Scientist: What is the target?

Colleague: A HigA family addiction module antidote protein from Spirochaetales, possibly just one domain of it. The site is a largely helical surface with adjoining loops. Every structure here is computed, and every verdict on binding is a prediction from the modelled interface, with nothing measured.

Scientist: The target sequence is: MDKDTYRIDLGTFGDYIKEDWMEPLGLSAYRLAKDIGISSAALGKILAGKNRMSNDVCWRLARYFGTSPNFFLTVQADYELRNSMDLFLKETEDLPVYNWGG

The starting design, a 94-residue minibinder, is: SEEEEAEFDAKIDAFMVLMLENLDQVDPSNIFDQLLSIFVKVVKSLKEEDTLNEEELEEMFEIFKEFVKEFAGDEDAEEVEEMTFEEFLELVQN

How do they meet?

Colleague: The target presents S28, A29, Y30, R31 and K34, then a run of small residues including S39, S40, A41, A42 and G44, followed by K45, A48, K50 and N51. The binder faces them with its first helix, from F8 to D24, and its third, from E59 to F71. Each candidate is compared with the template, meaning the best design so far.

Scientist: Weaker or stronger: the binder with F8L/F67S?

Colleague: Much weaker, by prediction. In the template, F8 rests against target Y30 and F67 against target A41. With both rings gone, no reliable bound arrangement emerges. Lost hydrophobic surface is a plausible cause, though neither change can be singled out.

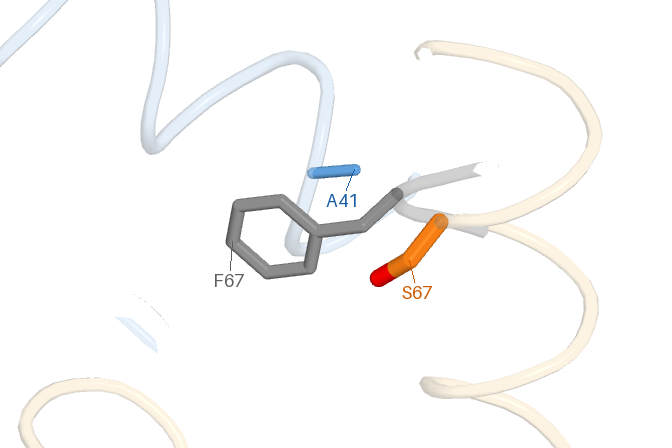
F67S beside target A41, with the old side chain gray, the new one orange and target residues blue. Here and below, any dashes link polar atoms that lie close in one sampled model; some don't hold up in repeat predictions, and the text doesn't count them.

Scientist: Briefly: I12M/M16I and binding?

Colleague: Predicted to improve it, so this becomes the template. M12 lies against target Y30, as I12 did. I16 keeps the contacts M16 had with target Y30 and S40 but leaves A29, and binder D13 loses its hydrogen bond to the Y30 backbone. Exchanging flexible and branched side chains may fit the tyrosine better, but the contacts don't explain the gain or show which change supplies it.

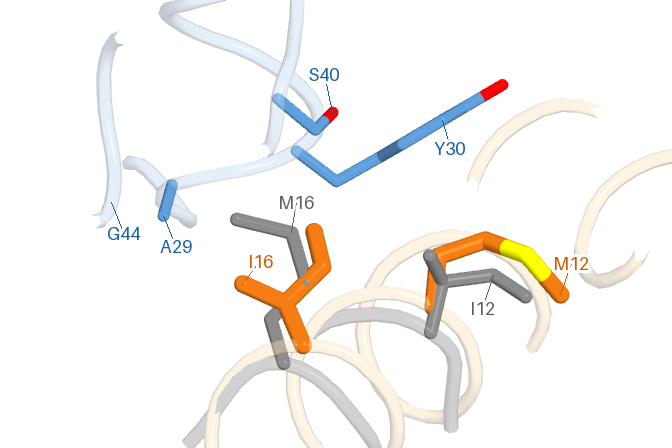
I12M and M16I near target A29, Y30, S40 and G44.

Scientist: Is E70T likely to gain or lose affinity?

Colleague: Likely to lose it. In the current template, E70 lies along target A41, A42 and K45 and forms a salt bridge with that lysine. Threonine touches only A41, presumably lacking both the reach and the charge to do more.

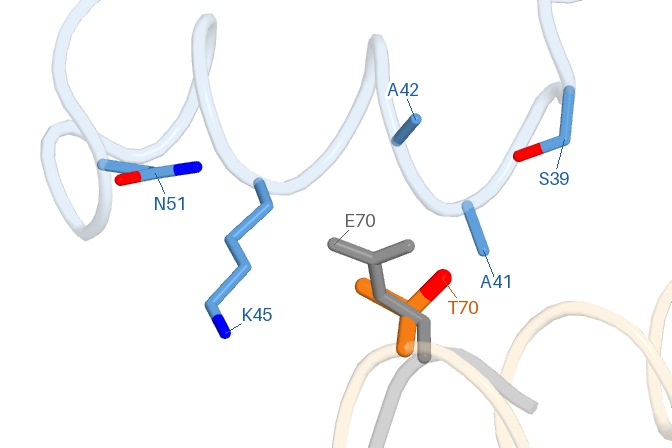
E70T with target A41, A42 and K45.

Scientist: Does F67W/E70R bind more tightly than the template?

Colleague: No, far less tightly in the model. W67 keeps the contact with target A41 and adds a hydrogen bond to S40. But R70 only grazes target S39, A41 and A42, the salt bridge to K45 is gone, and binder F71 leaves that lysine too. Positive charge near K45 may outweigh the new bond, although the changes aren't separated here.

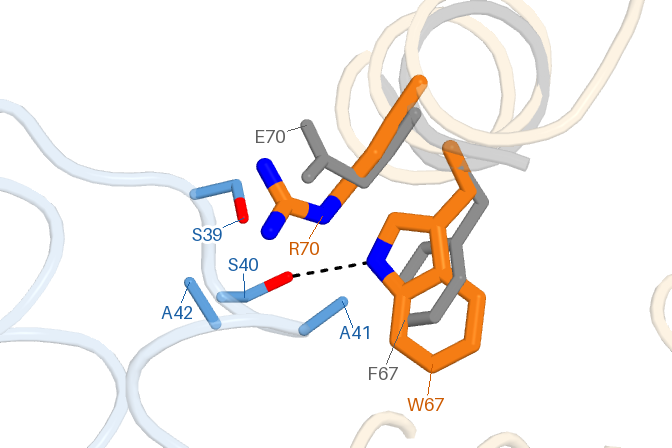
F67W and E70R near target S39, S40, A41 and A42, with the old binder laid onto the new pose.

Scientist: If E66K/F71A were the only difference from the template, would binding stay the same?

Colleague: No, it is expected to decrease. E66 sits against target S39 and accepts a hydrogen bond from the S40 backbone. Lysine keeps the contact but cannot accept that bond. A71 hardly reaches target K45, where F71 rested, and binder E70 slips off A41. Either change could contribute.

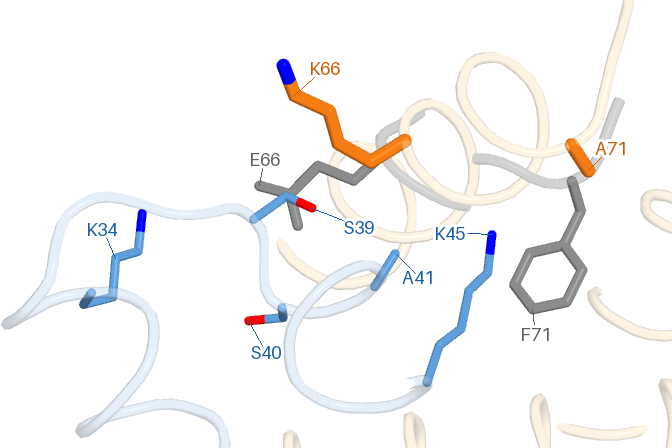
E66K and F71A with target S39, S40, A41 and K45.

Scientist: And E66Y, weaker or stronger?

Colleague: Predicted to be much weaker. Tyrosine still meets target S39, but the hydrogen bond to the S40 backbone disappears. A carboxylate suits backbone NH groups at the start of a helix, and a bulky ring appears to be a poor substitute.

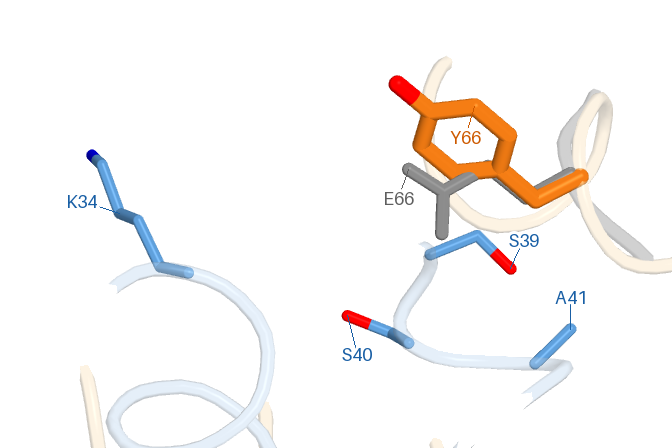
E66Y beside target S39, S40 and A41.

Scientist: In short, what does M12Q/E70R do to binding?

Colleague: It severely impairs predicted binding, and the binder can't be placed with confidence. Glutamine makes the template's hydrophobic contact with target Y30 more polar, while arginine replaces the acid paired with target K45. Both earlier and here, E70R comes with a large loss, but it has company each time.

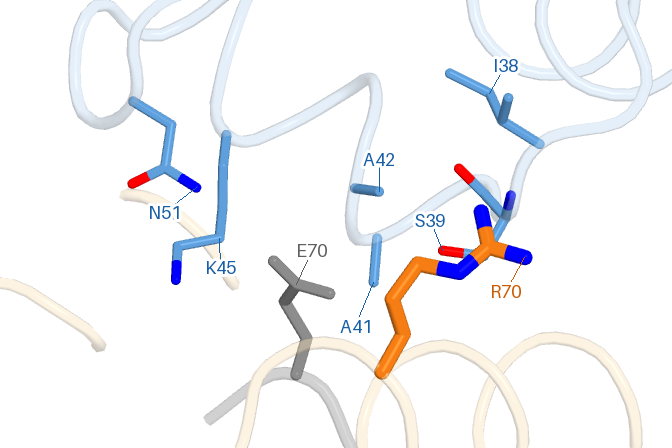
E70R near target A41, A42 and K45, with the variant laid onto the earlier design's pose.

Scientist: Would you expect D9Y/D13Y to gain or lose affinity?

Colleague: To lose a great deal. In the template, D9 touches target Y30 and forms a salt bridge with R31, while D13 lies against target S28 and hydrogen-bonds to the A29 backbone. The candidate has no dependable pose. Large neutral rings probably cannot stand in for these compact polar groups.

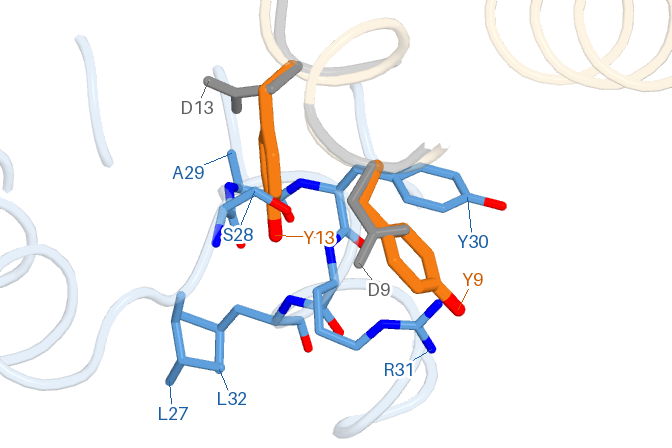
D9Y and D13Y near target S28, A29, Y30 and R31, with the variant laid onto the earlier design's pose.

Scientist: Does E66L hold the target more tightly than the template does?

Colleague: No, less tightly, as modelled. Leucine stays against target S39 but has no oxygen to bond with the S40 backbone, and binder I16 also loses touch with S40. Like lysine and tyrosine, it suggests that contact with S39 alone is not enough.

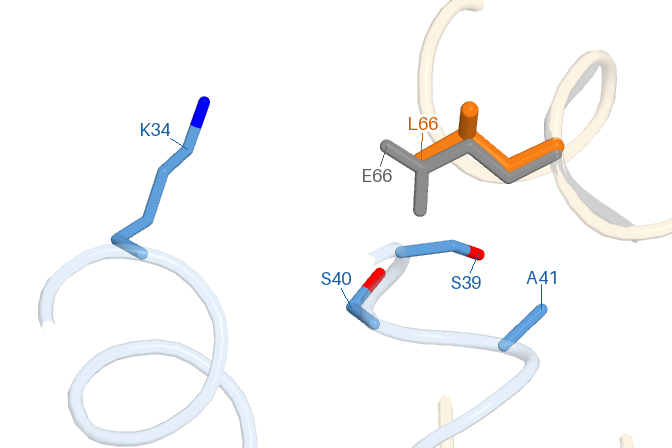
E66L with target S39, S40 and A41.

Scientist: With only D13N changed, would binding remain the same?

Colleague: Yes, it is predicted to stay about the same, and the template keeps D13. Asparagine preserves both the contact with target S28 and the hydrogen bond to the A29 backbone. A short side chain that accepts a hydrogen bond seems to matter more here than the charge.

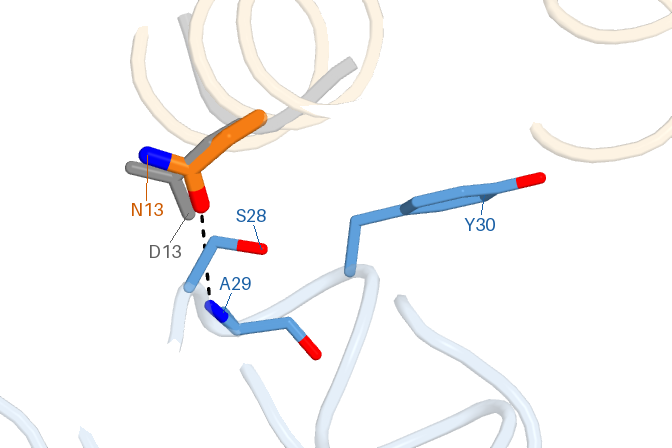
D13N beside target S28, A29 and Y30.

Scientist: Is the binder weaker or stronger with E66L/E70R?

Colleague: Far weaker in the prediction, with no trustworthy pose. The pair removes the acids that engage the target's S40 backbone and K45. E66L alone costs less, so E70R appears to add damage, perhaps through repulsion from the lysine.

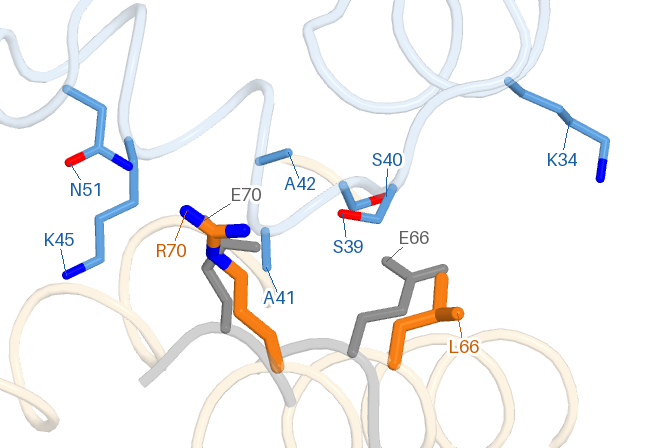
E66L and E70R near target S39, S40, A41, A42 and K45.

Scientist: Briefly, how does E59K affect binding?

Colleague: The model says it impairs it. E59 lies against target Y30, hydrogen-bonds to it and forms a salt bridge with target K34. Lysine retains only the nonpolar contact with Y30. Losing the polar interactions and putting like charges together probably accounts for the decline.

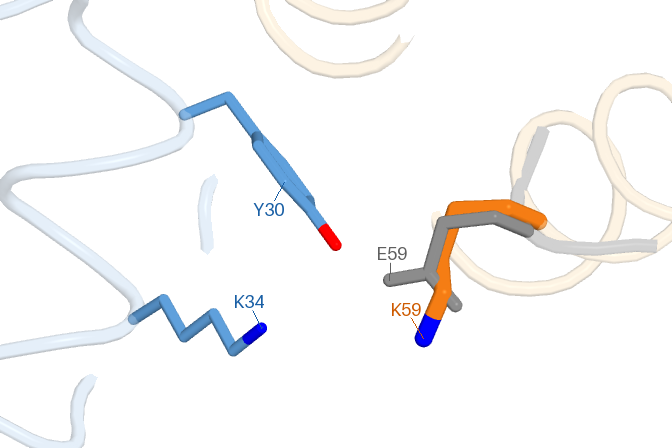
E59K with target Y30 and K34.

Scientist: Assess E59A/F67W: a likely gain or loss of affinity?

Colleague: A likely loss. A59 makes no lasting contact, giving up target Y30 and K34. W67 again touches target A41 and bonds to S40. Binder D9 shifts from Y30 toward S28, and binder E70 leaves A41 and A42. The tryptophan's extra bond doesn't rescue the pair, though its effect alone is unknown.

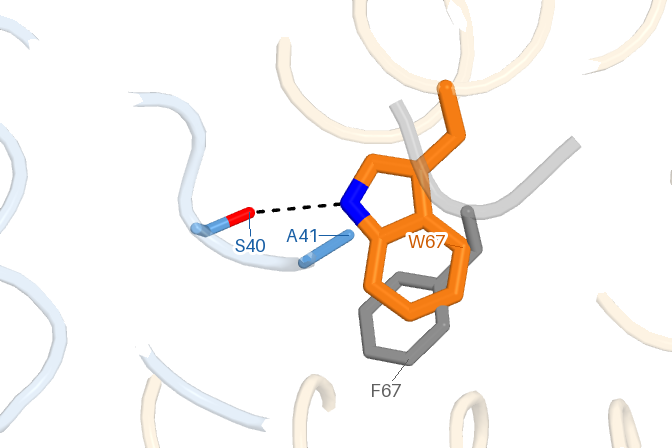
F67W beside target S40 and A41.

Scientist: Is binding tighter with E59W than with the template?

Colleague: No, it is predicted to be much less tight. Two aromatic rings might be expected to stack, but W59 only brushes target Y30, and both the hydrogen bond and the salt bridge to K34 are lost. Bulk apparently cannot replace a well-placed acid here.

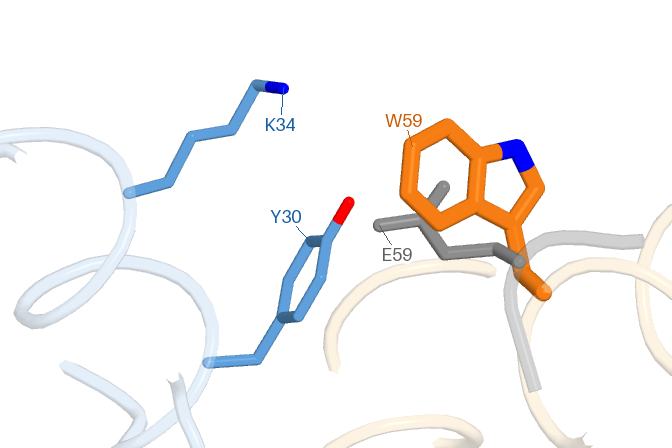
E59W near target Y30 and K34.

Scientist: Suppose E59Y/E66H were the only difference. Would binding hold?

Colleague: No, computed binding falls sharply, and the placement of the binder becomes uncertain. Rings replace the glutamate serving target Y30 and K34 and the one serving the S40 backbone. Other single changes at each position already hurt, so both may contribute.

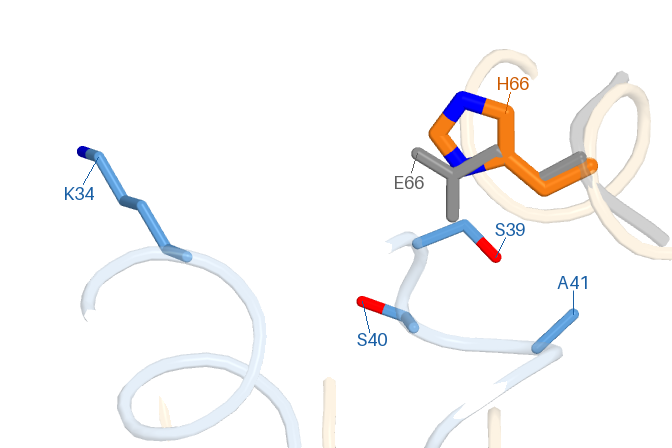
E66H with target S39, S40 and A41.

Scientist: Weaker or stronger with L20Y/E59D?

Colleague: Much weaker, as predicted by the model. L20 touches only target G44, whereas Y20 spreads over G44, K45, A48 and K50 and hydrogen-bonds to the backbones of A41 and K45. D59 still bonds to target Y30 but loses the close packing there and the K34 salt bridge, and binder D9 leaves Y30. Aspartate may be too short, or tyrosine may crowd the interface. Extra contacts don't guarantee a better design.

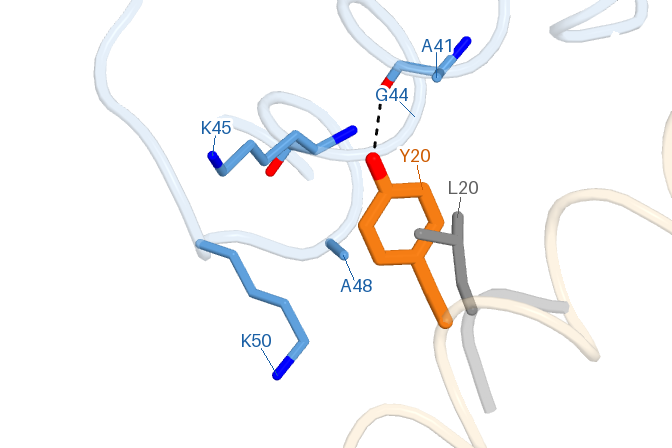
L20Y among target A41, G44, K45, A48 and K50.

Scientist: D13R and binding?

Colleague: Impaired, and heavily so in the prediction, with no credible docked arrangement. Arginine cannot accept the hydrogen bond from the target's A29 backbone, and it is much longer than the aspartate that nestles against S28. That fits asparagine being tolerated.

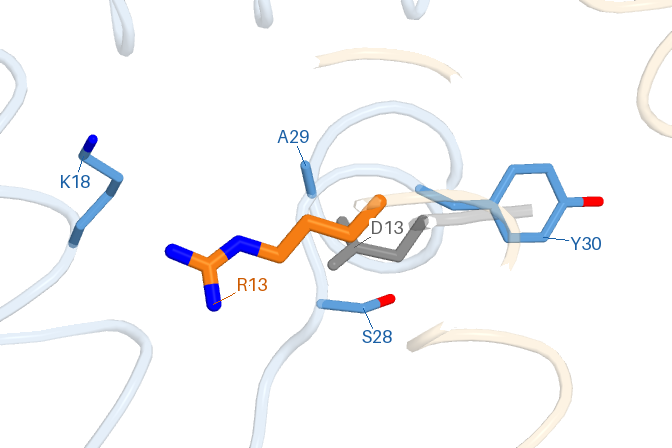
D13R near target S28, A29 and Y30.

Scientist: Is F71E likely to gain or lose affinity?

Colleague: Likely to gain, and it becomes the template. F71 merely rests against target K45, while E71 forms a salt bridge with it. Binder L20 also reaches K45, and D13 gains contact with target A29 and a bond to the Y30 backbone, although D9 leaves Y30. Those shifts also appear in some poorer candidates, except that D9's varies, so the charge pairing is the likelier explanation.

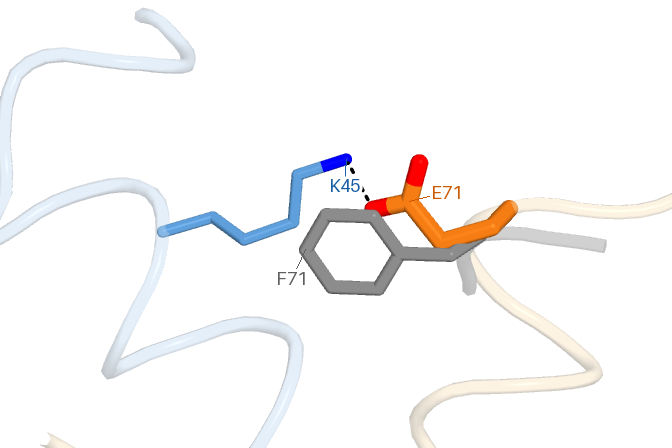
F71E beside target K45.

Scientist: Which design is best overall?

Colleague: The one carrying I12M/M16I/F71E. It is predicted to bind far better than the start, with a confidently modelled interface. Its sequence is: SEEEEAEFDAKMDAFIVLMLENLDQVDPSNIFDQLLSIFVKVVKSLKEEDTLNEEELEEMFEIFKEFVKEEAGDEDAEEVEEMTFEEFLELVQN

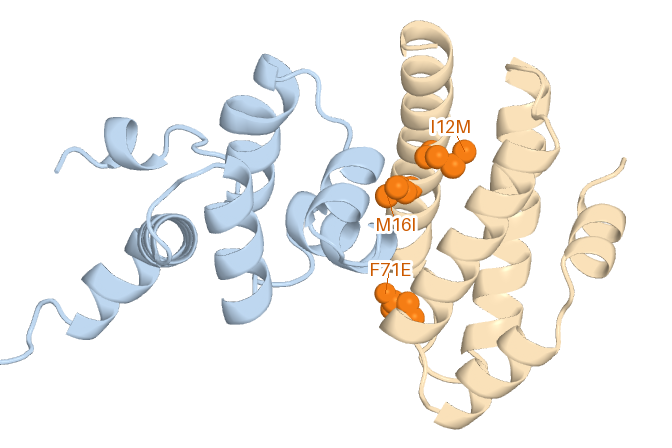
The whole final complex, with the target pale blue, the binder pale orange and side chains that differ from the start as orange spheres.

Scientist: What does this target want from a binder?

Colleague: The predictions favor hydrophobic side chains in the middle and acids around them. Binder F8, M12, I16 and I63 surround target Y30, F67 covers A41, and L20 lies over G44. Binder D9 pairs with target R31, D24 with K50, E59 with K34 and Y30, and E71 with K45. I63 and D24 are never varied, and several others change only in pairs, so their individual importance is less certain.

Exposed target backbone appears to need hydrogen-bond acceptors: aspartate or asparagine at binder position 13, and glutamate at 66. Glutamate is also favored at 70, though in the final model it lies against target A41 and A42 while E71 holds the salt bridge.

The predictions argue against positive charges at binder positions 13, 59, 66 and 70, against replacing those acids with bulky rings where that was tried, and against shrinking F8 and F67 together. They favor keeping the polar partners of the target's backbone and basic residues over simply adding contacts.